A methionine on an exposed helix lies at the heart of this site on L-2-amino-thiazoline-4-carboxylic acid hydrolase from Bacillota. The binder is a nanobody of 119 residues, numbered sequentially rather than by an antibody convention. All structures, and the effects of each sequence change, are computed rather than measured.

Target sequence: MSITNEAKIKDPSTQAMRGLCAKRATTICYMIDEAKKLGLDDAFARKAIWQYGLDIGNEIKKQMKDPSDMVEFAEFFGIGFDKNIYEMQTVAADAEKLHIDFHYCPYVAQWLKMGRPVAELDRLCDIAMEGDRAIGACFEDFKFTLGKTIAQGNCVCEIRFDKVGK

Starting nanobody: QVQLVESGGGLVQPGGSLRLSCAASGSDFPAFLMGWYRQAPGEQRESVASMIIGVDPVYADSVKGRFTISRDNAKNTVALQMNSLKPEDTAVYYCHALVYKGLLQAEYWGQGTQVTVSS

Here is the predicted structure of the unmutated complex.
């Protein structure tokens, strides 16, 4: 299995921000390595990243006028400079859903640069995605689904928020 | 709520120098990332130089060795020293800031300042 993860946006501001993503990616995988040396699995990382996602999701919720409004949610998620970092493309955005494809992953890029085995990247990516799962969990009316990912050898990461009970 | 104001643009001969300055006002500073973009007529806006607080700057290849970005975090200012200017550096230069409000990002732009390099 091979991974394709080529950046198309290469400007200085985006490079700087991706450098911080790379630092986060590095520390995540070193912490998991050290846990393994102690005979632990990686459940602690999922829990920690989940709490981080709850903090983000609750911050978004505090700023929204109506926490059930998917259109308003889209004004906070997948906007601003994150669009450049992950090379985001909105696939659908309406009252019922927010679907975004990420065309670049700076985490995968860093793990490959570190020489991490390709077989490990799907697991690492899934752990990192606990953040987005927790963001979704902050909202009673939304459900987050992670579709195909770059770490699995696909062209994009499929980020999907949908209204519950449509 | 946050304003970025550029100054220092103008007309200069090829080989000359200019120093752009950007002052930030508002309650969300110091900014996490500050930088400069430019836009020539008929072209897309492009990043020229960028600096995350406490981290070495990053430059576009076309300006490396000629331009220097610097920050004064206490005054919430960023400057761009532009040396050895060329006609292709002619553009409107925009100040850019990225600020965190808690865990969320907020992005701000200045109004732009014209730089013209011609004989």
């Amino acid at each position: 299995m091979s991974i394709t993860n080529e950046a198309k946006i290469k400007d200085p501001s985006t490079q700087a921000m991706r450098g911080l993503c790379a630092k986060r990616a590095t520390t995540i995988c070193y912490m998991i390595d050290e846990a393994k040396k102690l005979g632990l699995d990686d459940a602690f990382a999922r829990k920690a990243i989940w709490q981080y996602g709850l903090d983000i999701g609750n911050e978004i919720k505090k700023q929204m006028k109506d926490p059930s409004d998917m259109v308003e949610f889209a004004e906070f998620f997948g906007i601003g400079f994150d669009k450049n970092i992950y090379e985001m493309q909105t696939v659908a955005a309406d009252a019922e859903k927010l679907h975004i494809d990420f065309h670049y992953c700076p985490y995968v890029a860093q793990w490959l640069k570190m020489g991490r085995p390709v077989a490990e990247l799907d697991r690492l990516c899934d752990i990192a995605m606990e953040g987005d799962r927790a963001i979704g969990a902050c909202f009673e009316d939304f459900k987050f689904t992670l579709g195909k990912t770059i770490a699995q050898g696909n062209c994009v990461c499929e980020i999907r928020f949908d209204k519950v009970g449509k | 709520q946050v304003q970025l104001v550029e100054s220092g643009g103008g007309l200069v001969q090829p080989g000359g120098s200019l120093r752009l300055s950007c002052a930030a006002s508002g309650s969300d500073f110091p900014a996490f990332l500050m930088g400069w973009y430019r836009q020539a007529p008929g072209e897309q806006r492009e990043s020229v130089a960028s600096m995350i607080i406490g981290v070495d700057p990053v430059y576009a290849d076309s300006v490396k060795g000629r331009f220097t970005i610097s920050r004064d975090n206490a005054k919430n200012t960023v400057a761009l020293q532009m040396n050895s200017l060329k006609p292709e550096d002619t553009a409107v230069y925009y100040c850019h800031a990225l600020v965190y409000k808690g865990l969320l990002q907020a992005e701000y732009w200045g109004q732009g300042t014209q730089v013209t390099v011609s004989s």

At the outset, that methionine, Met17, meets binder Phe32 and Leu33 from CDR1, Ile52 from CDR2 and Leu98 from CDR3. Binder Tyr37, Ser47 and Ser50 hydrogen-bond to target Ser13, while Leu103 and Leu104 in CDR3 rest against a second target helix. Each design is made from the running best, initially this nanobody, and compared with it.

The first design, Asp28Thr + Ile52Leu, has a favorable predicted effect on binding. Position 28 in CDR1 makes no lasting contact with the target as either residue. At position 52, leucine keeps the isoleucine's contacts with target Ala16 and Leu20 but gives up Met17. These contacts do not explain the gain, and neither replacement can be credited alone. Both are carried forward.

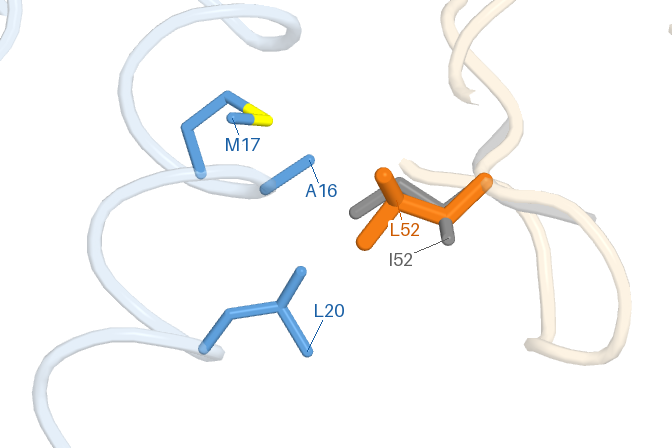
Ile52Leu beside target Ala16, Met17 and Leu20, with the old side chain gray, the new one orange and target residues blue. The close-ups each come from a single predicted structure, whose polar contacts are dashed; some don't hold up in repeat predictions, and the text doesn't count them.

Phe32Tyr is predicted to be detrimental to binding, relative to the running best. Both rings lie against target Met17 and Leu20, so the partners are unchanged. The added hydroxyl may be costly to strip of water beside these nonpolar side chains. Phe32 stays.

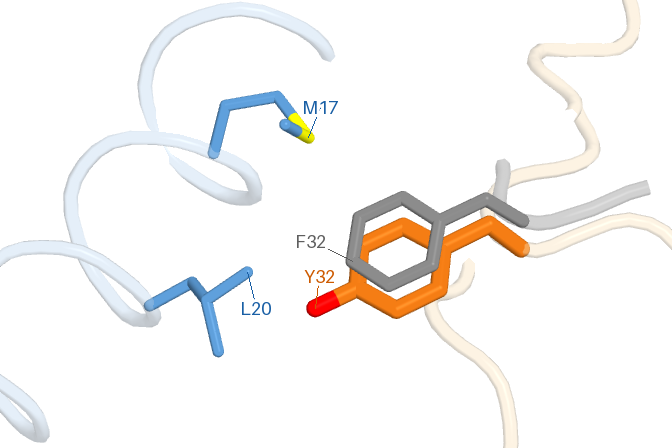
Phe32Tyr beside target Met17 and Leu20.

For the Leu98Phe variant, computed binding deteriorates sharply. Leucine sits against target Met17, whereas with phenylalanine the nanobody can no longer be placed reliably on the target. A plausible inference is that this central position lacks room for a rigid ring, however hydrophobic. Leu98 is retained.

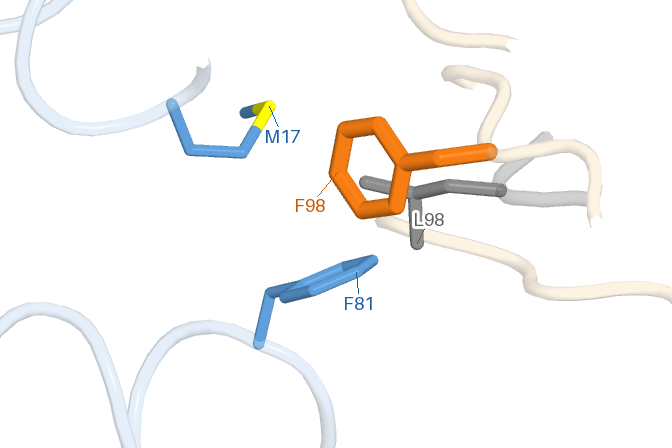
Leu98Phe with target Met17 and Phe81.

The modelled grip of the Gly102Asn variant on the target tightens. Glycine at this CDR3 position has no steady partner, but asparagine reaches target Glu59. A neutral, polar amide is a reasonable neighbor for a glutamate, and the added contact seems to outweigh the loss of packing between binder His96 and target Phe81. Asn102 joins the running best.

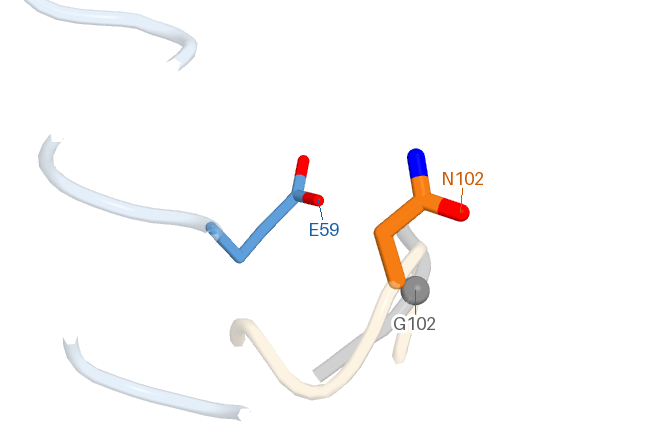
Gly102Asn beside target Glu59.

Should Leu52Tyr be adopted, the target is expected to be held more weakly. Tyrosine touches target Ala16 and Leu20 just as leucine does, and binder Leu33, His96 and Glu107 even gain contact with target Phe81. Wider contact need not mean a better fit: the large ring may keep CDR2 from settling against the helix. The replacement is dropped.

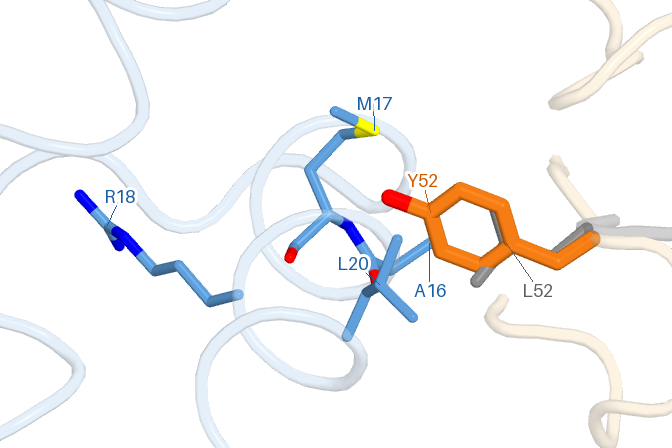
Leu52Tyr with target Ala16, Met17, Arg18 and Leu20.

Gln105Leu + Glu107Tyr has a strongly unfavorable predicted effect. In the running best, CDR3 residue Gln105 hydrogen-bonds to target Asp82 and the backbone of Phe81, while binder Glu107 only grazes target Gly80 and Phe81. The variant has no dependable bound arrangement. A leucine side chain cannot make those hydrogen bonds and tyrosine adds bulk, so either could be responsible. Neither is kept.

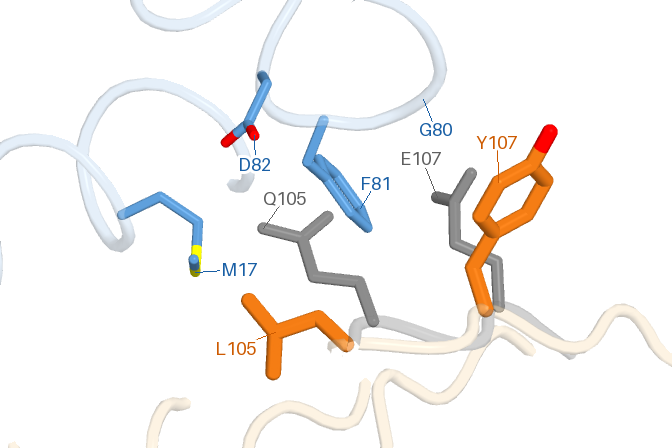
Gln105Leu + Glu107Tyr with target Met17, Gly80, Phe81 and Asp82.

Leu52Thr is predicted to be highly beneficial for binding. Threonine keeps target Ala16 and Leu20 and also reaches Met17, which binder Phe32 releases. Nearby, the backbone of binder Gly54 gains a hydrogen bond to target Lys23, and binder Val55 meets target Gly19; binder Leu33 also picks up target Phe81. The smaller side chain probably lets CDR2 lie closer along the helix, which agrees with the tyrosine result. This design becomes the running best.

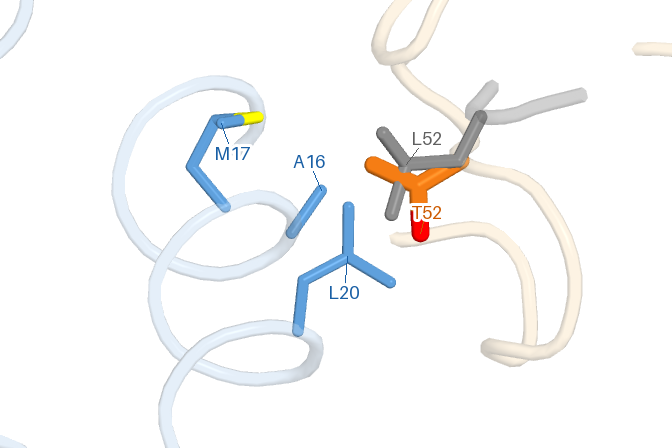
Leu52Thr beside target Ala16, Met17 and Leu20.

For the Phe32Ile + Val55Gly variant, predicted binding improves. Phe32 by now only brushes target Leu20, whereas isoleucine packs against both Met17 and Leu20. Glycine gives up the valine's contacts with target Gly19, Leu20 and Lys23, and binder Ser50 loses target Pro12. Restored nonpolar packing in CDR1 may be the cause, or a more pliable CDR2 backbone, but the pair cannot be separated. Both are carried forward.

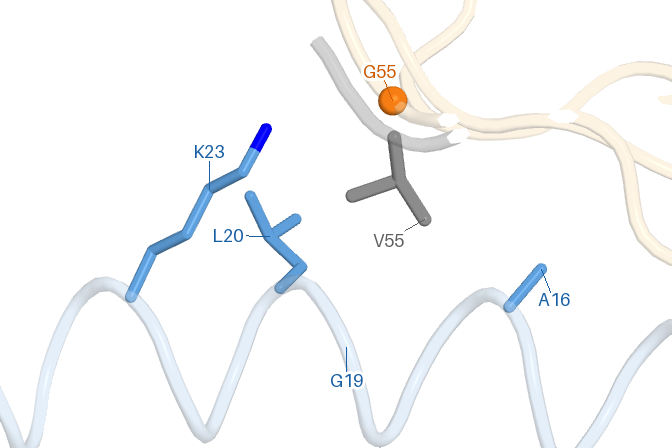
Val55Gly with target Ala16, Gly19, Leu20 and Lys23.

The computed grip of the Thr52Val + Gly55Gln variant neither tightens nor loosens appreciably. Valine keeps target Ala16 and trades Leu20 for Met17, while glutamine reaches target Lys23. Binder Ser50 regains target Pro12, and His96 takes over from Leu33 against target Phe81. Since valine is close to threonine in shape, size may matter more than the hydroxyl at position 52, although the two replacements could be offsetting each other. The running best stands.

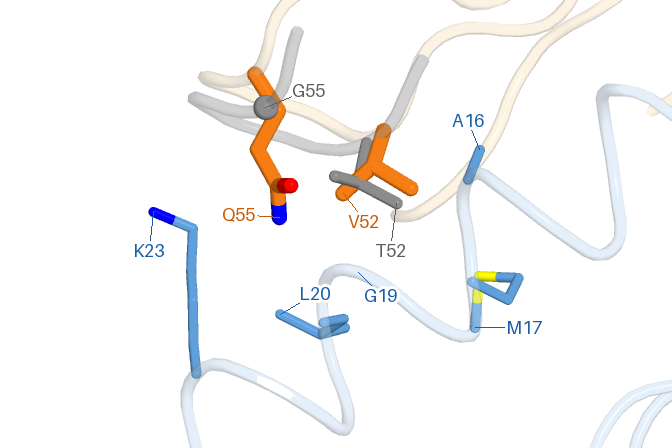
Thr52Val + Gly55Gln with target Ala16, Met17, Gly19, Leu20 and Lys23.

Should Phe29Leu + Ile32Val be adopted, the target is expected to be held about equally tightly. Position 29 in CDR1 has no stable target contact before or after. The shorter valine at position 32 retains target Met17 and loses Leu20, which suggests that the latter contact is dispensable here. Neither replacement is taken up.

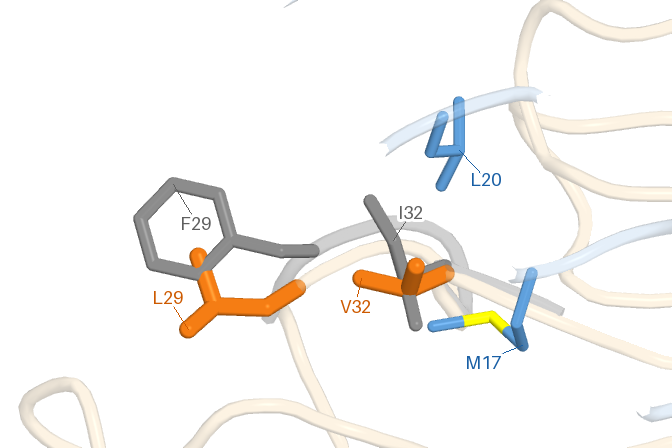
Phe29Leu + Ile32Val with target Met17 and Leu20.

Thr52Arg is unfavorable for predicted binding. Where threonine rests on target Ala16 and Leu20, arginine hydrogen-bonds to the Ala16 backbone and stretches along Gly19, Leu20 and Lys23. Binder Ser50 also recovers target Pro12. However, the arginine brings its positive charge close to that of Lys23, and repulsion, bulk or both probably outweigh the new contacts. Thr52 remains.

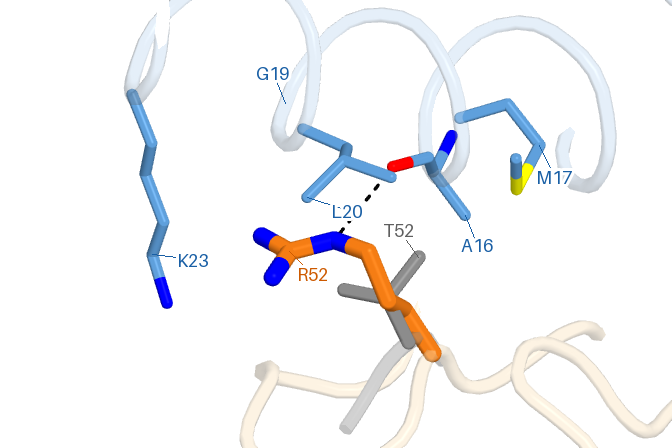
Thr52Arg with target Ala16, Met17, Gly19, Leu20 and Lys23.

Tyr59Asn is predicted to be roughly neutral relative to the running best. Either side chain at this CDR2 position merely skims target Pro12, so the ring appears to contribute little to the interface. Binder His96 and Glu107 gain contact with target Phe81 without evident benefit. Tyr59 is kept.

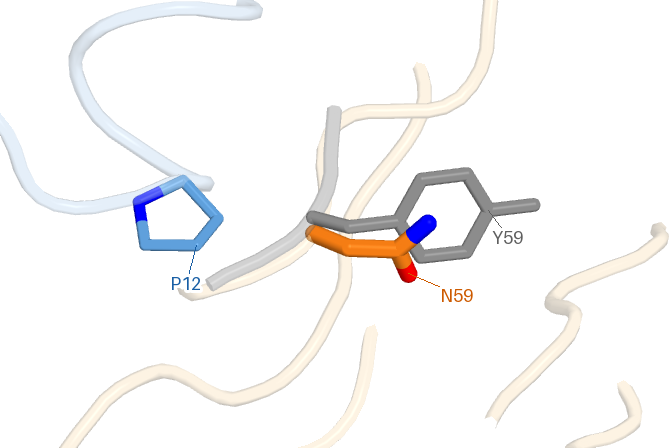
Tyr59Asn beside target Pro12.

For the Ile53Ser variant, modelled binding persists essentially unchanged. Although it adjoins the sensitive position 52 in CDR2, neither isoleucine nor serine engages the target steadily, which may be why so large a change in chemistry is tolerated. Binder Ser50 again meets target Pro12, but the design is not carried forward.

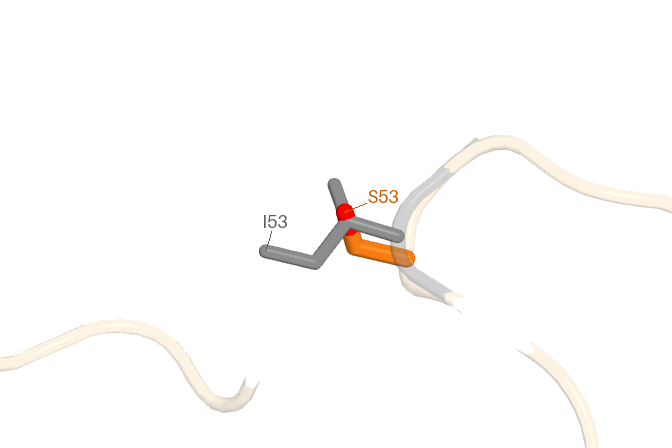
Ile53Ser, with no target residue near enough to be drawn.

The predicted grip of the Leu104Tyr variant loosens. Leucine packs against target Glu59 and Ile60 on the second helix, while tyrosine leaves both and makes only glancing contact with target Phe76. Binder Gln105 also loses its hydrogen bond to the target's Phe81 backbone. The longer, flat side chain apparently cannot occupy the leucine's seat, and Leu104 stays.

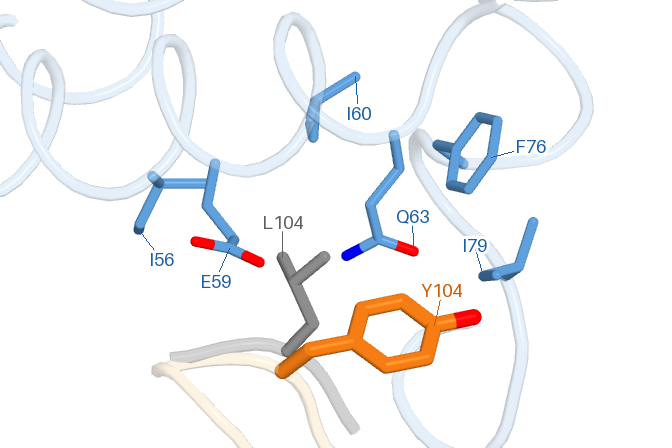
Leu104Tyr with target Ile56, Glu59, Ile60, Gln63, Phe76 and Ile79.

Should Glu107Tyr be adopted alone, the target is expected to be held more weakly. Tyrosine packs against target Phe81, which glutamate hardly reaches, but binder Leu33 loses target Ser13 and binder Gln105 loses its bond to the Phe81 backbone. The ring may make its contact by displacing others. The setback is milder than with Gln105Leu + Glu107Tyr, hinting that Gln105Leu did harm of its own, though the running best has since changed. Glu107 is retained.

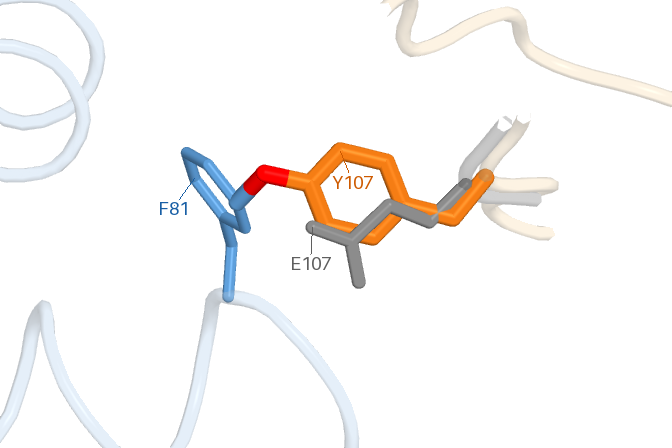
Glu107Tyr beside target Phe81.

Leu98Ile + Tyr100Glu has a favorable computed effect on binding. In CDR3, isoleucine touches target Met17 and Phe81, as leucine now does, and glutamate gives up the tyrosine's faint contact with Met17. Target Phe81 loses its packing with binder Leu33 and its backbone hydrogen bond with binder Gln105, so that bond is evidently not essential. The contacts do not account for the gain or show which replacement supplies it. Both are kept.

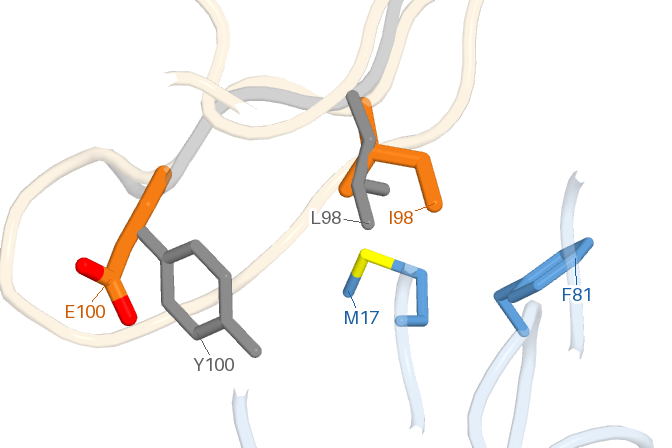
Leu98Ile + Tyr100Glu with target Met17 and Phe81.

This last design is the best overall, with a confidently modelled interface and far better predicted binding than the starting nanobody. It carries Asp28Thr + Phe32Ile + Ile52Thr + Val55Gly + Leu98Ile + Tyr100Glu + Gly102Asn.

Final nanobody: QVQLVESGGGLVQPGGSLRLSCAASGSTFPAILMGWYRQAPGEQRESVASMTIGGDPVYADSVKGRFTISRDNAKNTVALQMNSLKPEDTAVYYCHAIVEKNLLQAEYWGQGTQVTVSS

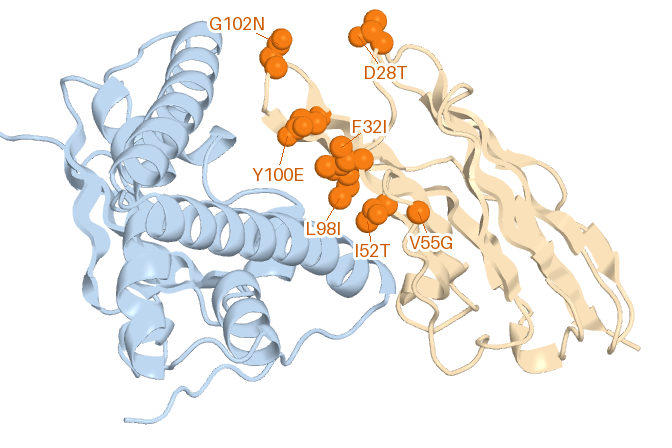
The whole final complex, with the target pale blue, the binder pale orange and side chains that differ from the start as orange spheres.

Against this target, the predictions favor compact side chains around the helix bearing Ala16, Met17 and Leu20. The clearest preference is for a small, uncharged residue at binder position 52, with threonine best supported. Aliphatic residues at binder positions 32, 33 and 98 cover target Met17, and binder His96 and Ile98 meet target Phe81. On the second helix, the favored design lays binder Leu103 against target Asp55 and Ile56, binder Leu104 against target Glu59 and Ile60, and a polar asparagine at binder position 102 beside that glutamate.

Other contacts are part of the favored interface, though no replacement tests them. Binder Tyr37, Ser47 and Ser50 hydrogen-bond to target Ser13, binder Val58 covers target Pro12, Gln15 and Ala16, and binder Asp56 forms a salt bridge with target Lys23.

The predictions disfavor new aromatic rings at binder positions 52, 98, 104 and 107, tyrosine at 32, and a long, positive side chain at 52, near target Lys23. They also give some reason to leave binder Gln105 in place. At this site they generally prefer a modest side chain that fits to a large one that touches more of the target.